The target is a DUF2513 domain-containing protein from Bacilli.

Target sequence: MITIGESFELFLETLKHSNPNVLTLSDELIEYYLLEGFAIEAPAYLSKFTLDRLSNEGIIDKEILGESKRLQSVYFLIDQMKVWDSPSIKKSSEWKEVFSLSDKICELVHKKWTDEEIEYLKTL

Starting minibinder sequence: MFLERFEAVAGVLSPSERREARRYLRRYDQALERLERAGDADAYDTHYRLAKRKFDARFPAAGLFAND

The predicted pose of the binder on its target:
């Protein structure tokens, strides 16, 4: 069973694993959060179906939707490139865009919802 | 489930490689299960193909999806 709240929680987890703060971690953890986290999560939890569902329910607005669609597009661009090692992750302009988009999307979500509201939305 | 298929060939990998491979496949299986429950057929098909390609690239000695 997947609810709208579970979809929102997974959307947020995907953004957490692609947050620019990940770059402050050891190379092992950077690879763990990006290669096992974001790489698996983005095509699943930022899908058109999921994003449209969250938008139709009013959980994300047009700006969050647009930035999230762009993040998924950048994911598929990076997927076809040889930039999935720690040095490339730290230097690639495409990865910099991933981190920037993830940070911006999180900012927009927290402008729309308080922390308490976010936790409530995950229960739906 | 990809994880169940892996157990048939797990012996070709070292113990640490087996732990890592199982962790990868468990995450792929979870995502596919969630996409199936959501009814997101397009993302399911896309993720299914991505998971097989990425796993074989990461763990080529297992050859898990070589004949797919």
């Amino acid at each position: 069973m997947i609810t709208i709240g579970e979809s929102f929680e997974l959307f947020l987890e995907t953004l957490k694993h692609s947050n620019p703060n990940v770059l402050t971690l050891s190379d092992e953890l950077i690879e763990y959060y990006l290669l096992e986290g974001f790489a698996i999560e983005a095509p699943a939890y930022l899908s058109k179906f999921t994003l449209d569902r969250l938008s139709n329910e009013g959980i994300i607005d047009k700006e969050i939707l647009g930035e999230s669609k762009r993040l998924q597009s950048v994911y598929f661009l990076i997927d076809q490139m040889k930039v999935w090692d720690s040095p490339s992750i730290k230097k690639s302009s495409e990865w910099k865009e991933v981190f920037s988009l993830s940070d911006k999307i999180c900012e927009l979500v927290h402008k729309k919802w308080t922390d308490e509201e976010i936790e409530y939305l995950k229960t739906l | 489930m990809f994880l169940e298929r892996f157990e048939a060939v797990a012996g070709v990998l070292s113990p640490s490689e087996r732990r890592e491979a199982r962790r990868y496949l468990r995450r792929y299986d979870q995502a596919l299960e969630r996409l199936e429950r959501a009814g997101d057929a397009d993302a399911y098909d896309t993720h299914y193909r991505l998971a097989k390609r990425k796993f074989d690239a990461r763990f080529p000695a297992a050859g898990l999806f070589a004949n797919d």

All structures and effects on binding described here are inferred by computation, and none has been observed in an experiment.

Round 1 makes the replacement p.Lys54His in helix 3 of the binder, and the modelled interface deteriorates sharply. The comparison is always with the reference, the best design so far, which for now is the starting sequence. There, Lys54 forms a salt bridge with target Asp79. Histidine is shorter and mostly uncharged, so it probably cannot sustain that pairing. The variant cannot be placed reliably on the target, which leaves its own contacts unknown.

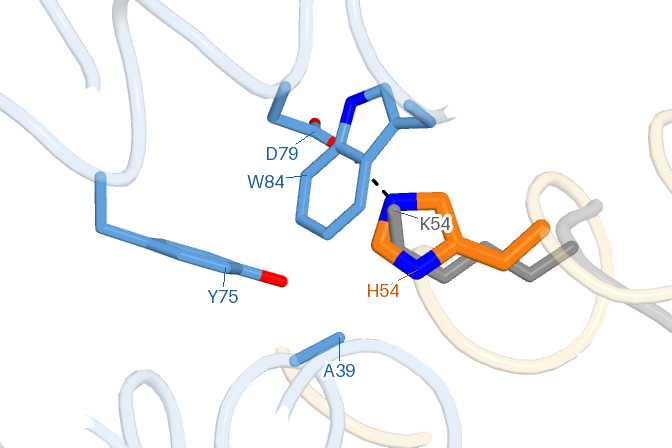
Binder p.Lys54His near target Tyr75, Asp79 and Trp84, with the old side chain in gray, the new one in orange and target residues in blue. Throughout, dashed lines are the polar contacts of just the one model drawn; some don't hold up in repeat predictions, and the text doesn't count them.

Round 2 tries p.Leu50Lys, one turn earlier in the same helix. The modelled interface deteriorates by a wide margin. Binder Leu50 rests against target Pro43 and Phe76, whereas the lysine variant has no dependable predicted arrangement. A likely reason is the cost of bringing a charge against a nonpolar patch.

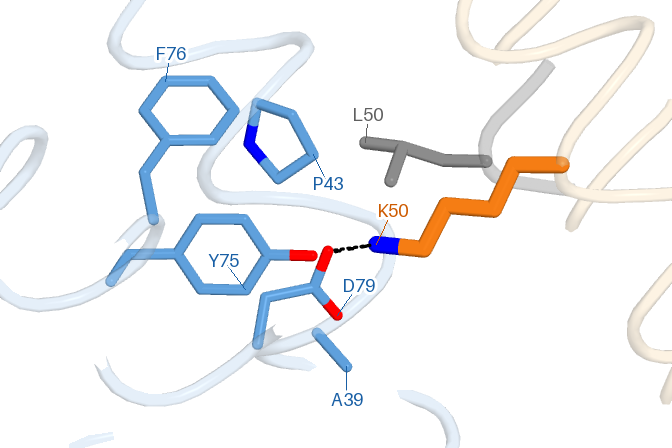
Binder p.Leu50Lys with target Pro43, Tyr75 and Phe76.

In round 3, p.Leu35Trp in binder helix 2 makes the modelled interface deteriorate greatly. Leu35 lies against target Ala44, whose tiny side chain lets a partner approach closely. The indole ring may be too bulky for that space, although the variant's position is too uncertain to show a clash.

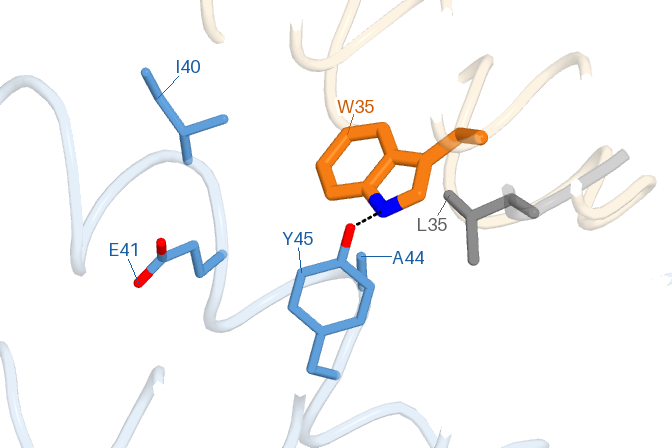
Binder p.Leu35Trp beside target Ile40, Ala44 and Tyr45.

Round 4 tests p.Lys54Glu, and the modelled interface deteriorates severely. The binder's positive partner for target Asp79 becomes negative, so repulsion would be expected in place of a salt bridge, and no trustworthy complex emerges. Together with the histidine result, this suggests that the position needs a positive charge on a long side chain.

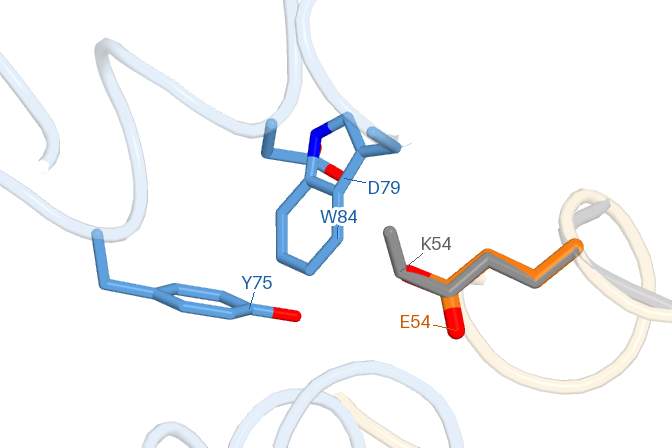
Binder p.Lys54Glu, overlaid on the earlier design's pose, with target Tyr75, Asp79 and Trp84.

With p.Thr46Lys in round 5, the modelled interface deteriorates markedly. Thr46, in binder helix 3, sits against target Phe76. The variant's placement is unresolved, but as at position 50, a long charged side chain seems a poor match for this aromatic surface.

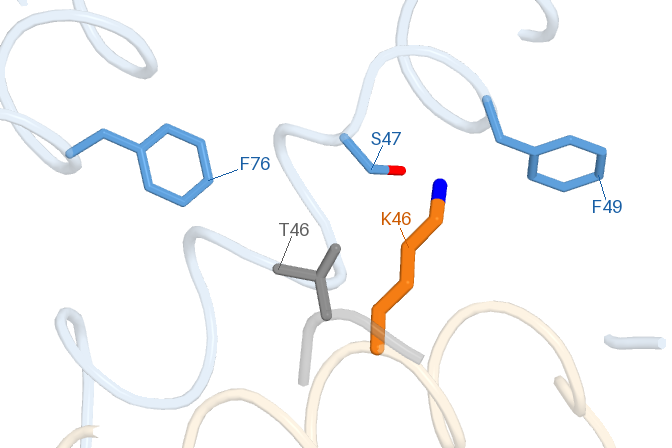
Binder p.Thr46Lys near target Ser47, Phe49 and Phe76.

Round 6 introduces p.Tyr24Val into binder helix 2, giving a large deterioration of the modelled interface. Tyr24 lies against target Glu36 in the reference, while the valine variant finds no well-defined position. Valine has much less reach than tyrosine, and its branching near the backbone is less favorable in a helix. Either property could contribute.

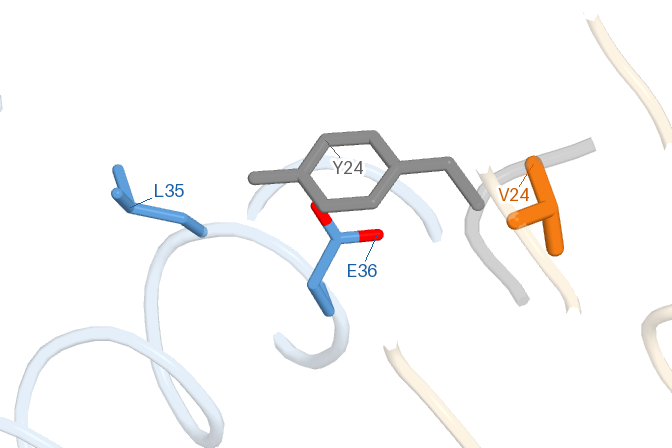
Binder p.Tyr24Val with target Leu35 and Glu36.

Round 7 combines p.Arg34Lys, p.Asp40Tyr and p.Arg53Leu. The modelled interface deteriorates steeply. In the reference, Arg34 of binder helix 2 forms a salt bridge with target Glu6, touches target Leu10 and Tyr45, and hydrogen bonds to that tyrosine. Asp40, in the binder loop that follows, hydrogen bonds to target Ser47 and leans on target Phe49. Arg53 of binder helix 3 pairs with target Asp79. All these interactions are put at risk together, and without a reliable structure the loss cannot be assigned to any one replacement.

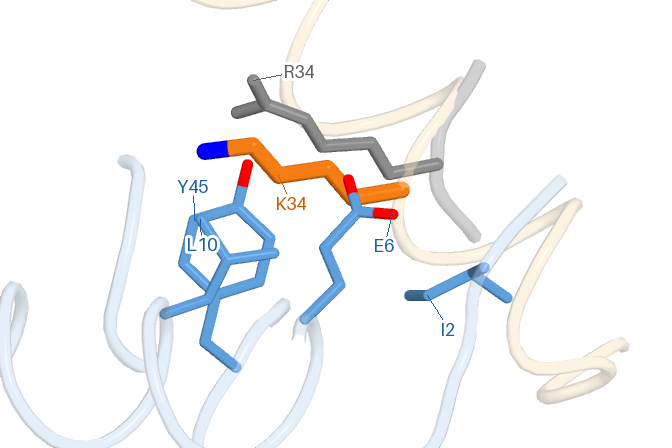
Binder p.Arg34Lys, overlaid on the earlier design's pose, with target Glu6, Leu10 and Tyr45.

Round 8 makes p.Arg34Trp alone, and the modelled interface is essentially unchanged, so the reference keeps arginine. Tryptophan exchanges the salt bridge to target Glu6 for a hydrogen bond. It still lies against target Leu10 and Tyr45, though without the hydrogen bond to Tyr45, and it also reaches target Ile2 and Phe49. Nearby, binder Ala38 gains contact with target Phe49, while binder Asp40 loses its hydrogen bond to target Ser47. Broader nonpolar contact appears to compensate for the polar interactions given up.

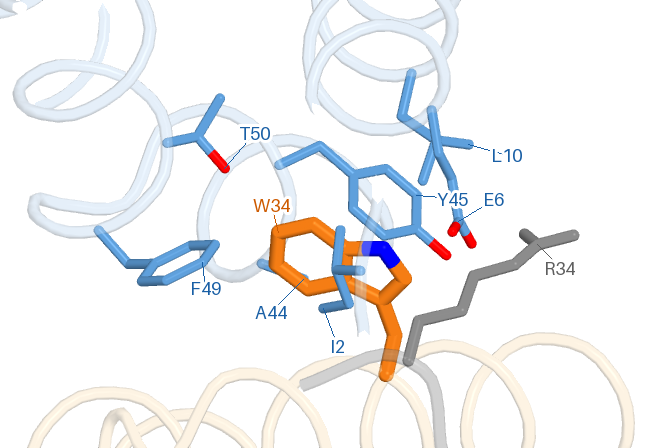
Binder p.Arg34Trp among target Ile2, Glu6, Leu10, Tyr45 and Phe49.

In round 9, the replacement is p.Arg27Lys in binder helix 2. The modelled interface improves, and this variant becomes the reference. Both side chains hydrogen bond to the backbone of target Glu36 and lie along target Glu36 and Ile40. Lysine keeps the positive charge on a smaller end group, but the contacts themselves do not explain the gain.

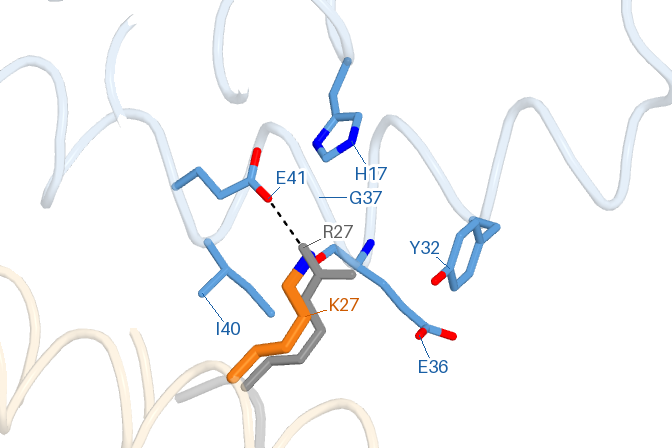
Binder p.Arg27Lys near target Tyr32, Glu36, Ile40 and Glu41.

Round 10 applies p.Arg37Asn near the end of binder helix 2, and the modelled interface deteriorates heavily. Arg37 touches target Met1 and forms a salt bridge with target Glu6. Asparagine is neutral and much shorter, so it probably cannot do the same, though the predicted complex is too uncertain to confirm this.

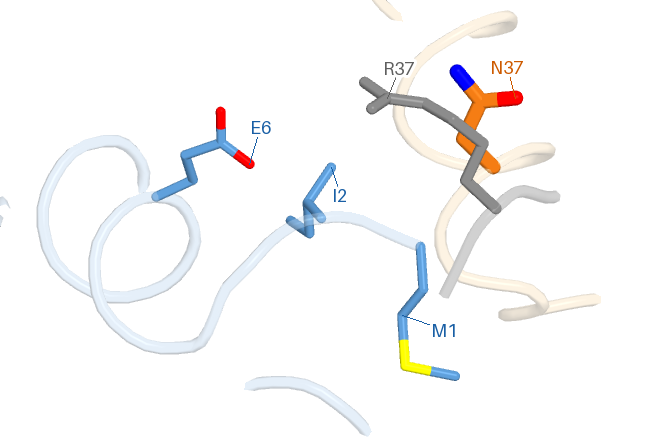
Binder p.Arg37Asn with target Met1, Ile2 and Glu6.

Round 11 brings p.Lys27Leu, with a pronounced deterioration of the modelled interface. Binder Lys27 offers both a hydrocarbon stem, suited to target Ile40, and an amino group able to hydrogen bond to the backbone of target Glu36. Leucine offers only hydrocarbon, and the variant has no settled position on the target. A positive, hydrogen-bonding tip seems valuable beside this acidic residue.

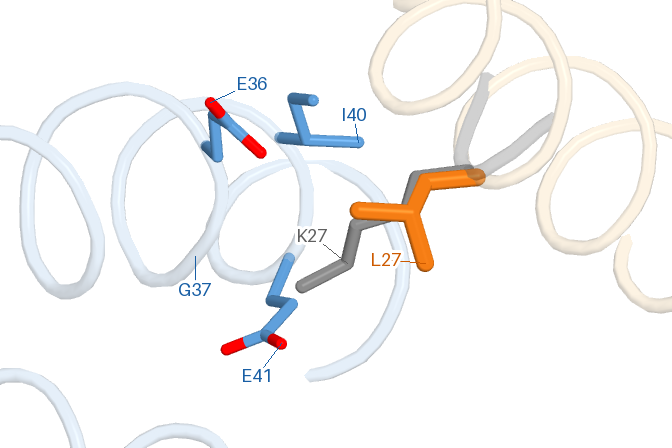
Binder p.Lys27Leu, overlaid on the earlier design's pose, with target Glu36, Ile40 and Glu41.

Round 12 changes the binder by p.Tyr28Trp, p.Glu36Arg and p.Ala57Glu. The modelled interface improves, and all three pass into the reference alongside Lys27. Trp28 in helix 2 covers target Ile40, as the tyrosine did. Binder positions 36, in helix 2, and 57, in helix 3, have no consistent contact with the target before or after.

Elsewhere, binder Tyr24 now reaches target Ile40, and binder Arg37 gains contact with target Ile2 and a backbone-to-backbone hydrogen bond with target Met1. Binder Lys27 loses its hydrogen bond to the backbone of target Glu36, and binder Ala31 loses its packing against target Tyr45. The larger ring may suit Ile40, but the other replacements could act through the binder's own helices, so none can take sole credit.

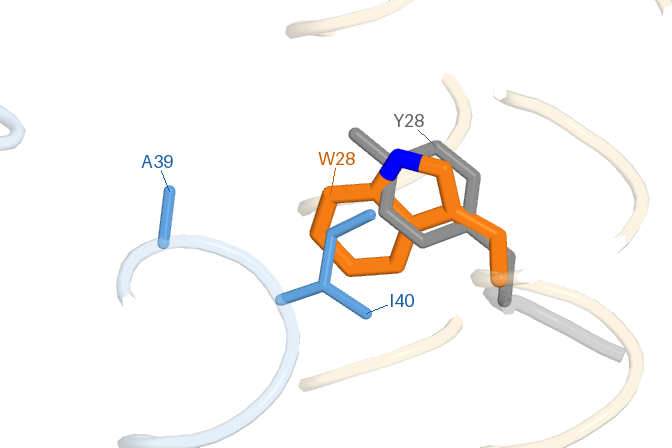
Binder p.Tyr28Trp beside target Ala39 and Ile40.

Round 13 joins p.Ala31Asp, p.Asp40Thr and p.Lys54Gly, and the modelled interface deteriorates drastically. No reliable complex is predicted, and each replacement offers a possible cause. Aspartate puts a charge where Ala31, in binder helix 2, grazes target Ile40, Ala44 and Tyr45. Threonine alters the loop residue that meets target Ser47 and Phe49. Glycine removes the side chain that pairs with target Asp79 and may loosen binder helix 3. Their shares cannot be separated.

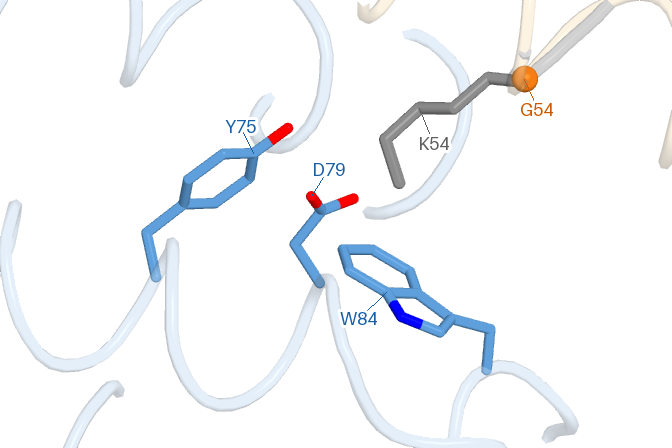
Binder p.Lys54Gly, overlaid on the earlier design's pose, with target Tyr75, Asp79 and Trp84.

In round 14, p.Ala31Gly is made by itself, and the modelled interface deteriorates sharply. Binder Ala31 only brushes target Ile40, Ala44 and Tyr45, and the glycine variant cannot be positioned with confidence, so the contacts hardly explain a loss of this size. Glycine's flexibility may destabilize helix 2, or the missing methyl group may leave a gap.

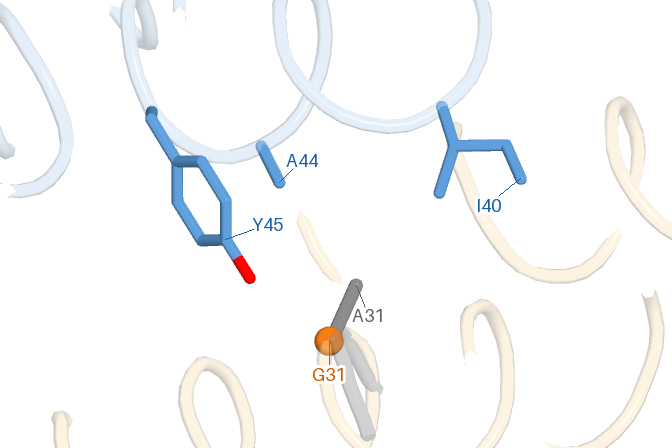
Binder p.Ala31Gly, overlaid on the earlier design's pose, with target Ile40, Ala44 and Tyr45.

Round 15 places p.His47Thr in binder helix 3. The modelled interface improves greatly, and Thr47 is carried forward in the reference. His47 hydrogen bonds to the backbone of target Ile40 and presses against target Ile40, Pro43 and Ala44, whereas threonine merely skims Pro43 and Ala44. Binder Arg37 also loses its backbone hydrogen bond to target Met1 and its contact with target Ile2. Lost contacts do not account for a gain. One possibility is that histidine crowds this spot, and a smaller residue lets the surrounding helices settle more comfortably.

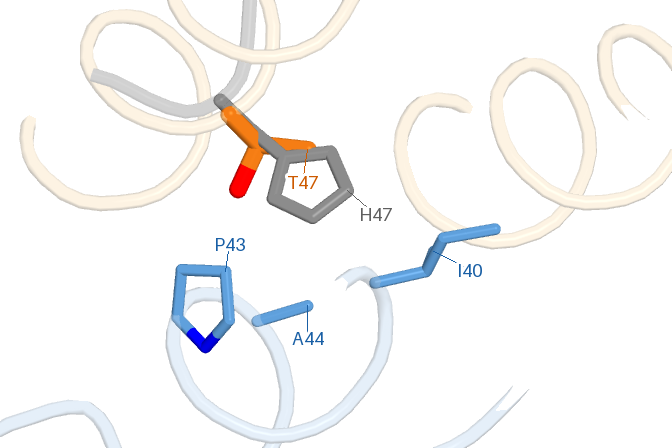
Binder p.His47Thr with target Ile40, Pro43 and Ala44.

Round 16 tries p.Ala31Val, which leaves the modelled interface about level and is not retained. Valine makes fuller contact with target Ile40 and Tyr45 than alanine does, and binder Arg37 regains its backbone hydrogen bond to target Met1. Meanwhile binder Lys27, which in the current reference hydrogen bonds to target Tyr32 and forms a salt bridge with target Glu36, leaves both to pair with target Glu41. These gains and losses appear to cancel.

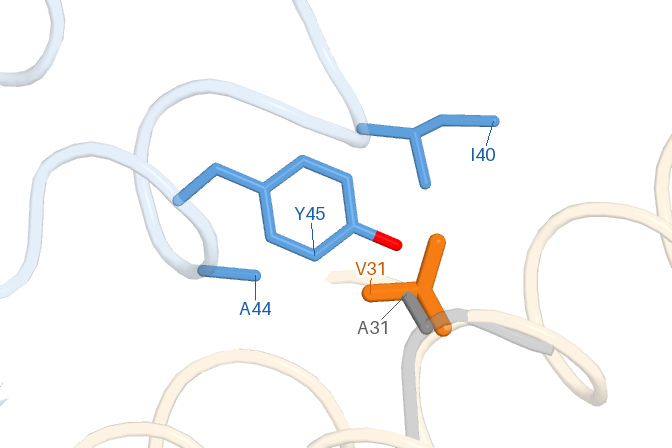
Binder p.Ala31Val near target Ile40, Ala44 and Tyr45.

With p.Asp40Pro in round 17, the modelled interface deteriorates strongly. Proline in the binder loop still touches target Phe49, but the hydrogen bond to target Ser47 is gone, and a new contact between binder Arg34 and target Ile2 does not make up the difference. The same hydrogen bond disappears in round 8 at no overall cost, so proline's rigid backbone or the loss of the charge may also matter here.

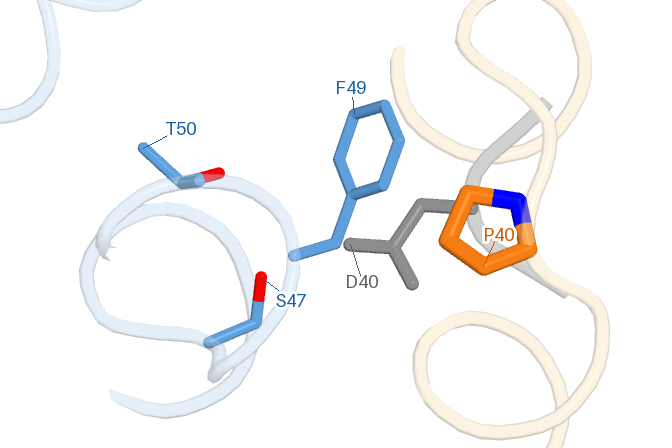
Binder p.Asp40Pro beside target Ser47, Phe49 and Thr50.

Round 18 tests p.Leu35Met. The modelled interface holds roughly steady, and leucine stays in the reference. Methionine keeps the contact with target Ala44 and extends to target Tyr45, with no evident benefit. Set beside the tryptophan of round 3, made in an earlier reference, this suggests that the site accepts a medium-sized nonpolar chain more readily than a large rigid ring.

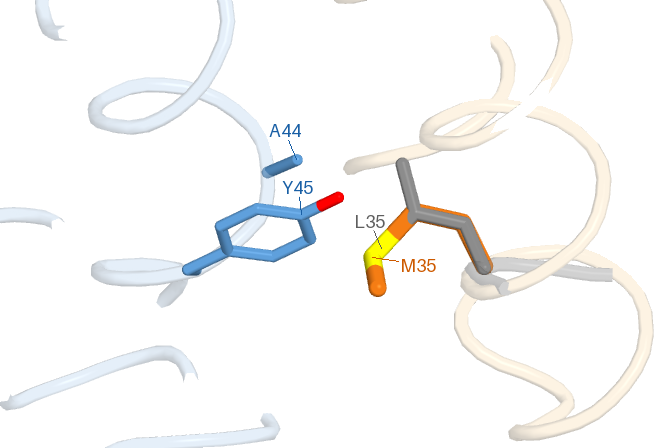
Binder p.Leu35Met with target Ala44 and Tyr45.

In round 19, p.Lys27Ile makes the modelled interface deteriorate, and the reference keeps lysine. Isoleucine preserves the contact with target Ile40 but no longer meets target Tyr32 or Glu36, giving up the hydrogen bond to the first and the salt bridge to the second. As with leucine, a purely nonpolar side chain seems to do only part of this position's job.

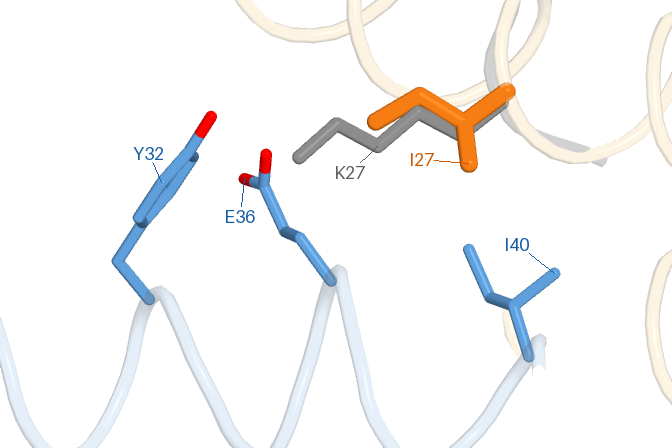
Binder p.Lys27Ile near target Tyr32, Glu36 and Ile40.

The best design overall is the reference established in round 15. It carries p.Arg27Lys, p.Tyr28Trp, p.Glu36Arg, p.His47Thr and p.Ala57Glu, and its modelled interface is both confidently predicted and greatly improved over the start.

Final minibinder sequence: MFLERFEAVAGVLSPSERREARRYLRKWDQALERLRRAGDADAYDTTYRLAKRKFDERFPAAGLFAND

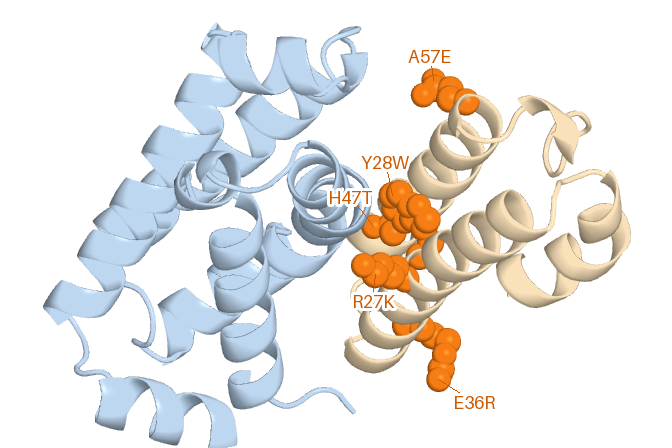
The whole final complex, with the target in pale blue, the binder in pale orange and the side chains that differ from the start as orange spheres.

For this target, the predictions favor a binder that covers a largely nonpolar surface and sets positive charges against the acidic residues around it. Binder Tyr24 and Trp28 supply aromatic rings for target Ile40. Binder Leu35 meets target Ala44, where methionine serves about as well. Binder Leu50 rests on target Pro43, Thr46 on target Phe76 and Ala38 on target Ile2, all with uncharged side chains. Modest size is favored near target Ala44: threonine does far better than histidine at binder position 47, and alanine or valine suits position 31.

Among the charged positions, binder Arg23, Lys27 and Arg58 pair with target Glu36, and binder Arg53 and Lys54 with target Asp79. Lysine is the favored residue of those tried at 27 and 54. Binder position 34 takes arginine or tryptophan, both large and able to donate a hydrogen bond, against target Leu10 and Tyr45. Binder Asp40 links the loop to target Ser47 and Phe49. Arginine is favored over asparagine at binder position 37 in an earlier reference, although it is not among the final design's steady contacts.

The predictions argue against lysine at binder positions 46 and 50, removing the positive charge at 27 or 54, valine at 24, tryptophan at 35, glycine at 31 and proline at 40. They also caution against judging a replacement by the contacts it adds, since fuller packing at 31 and 35 brings no clear gain, while the largest improvement comes with a side chain that touches the target less.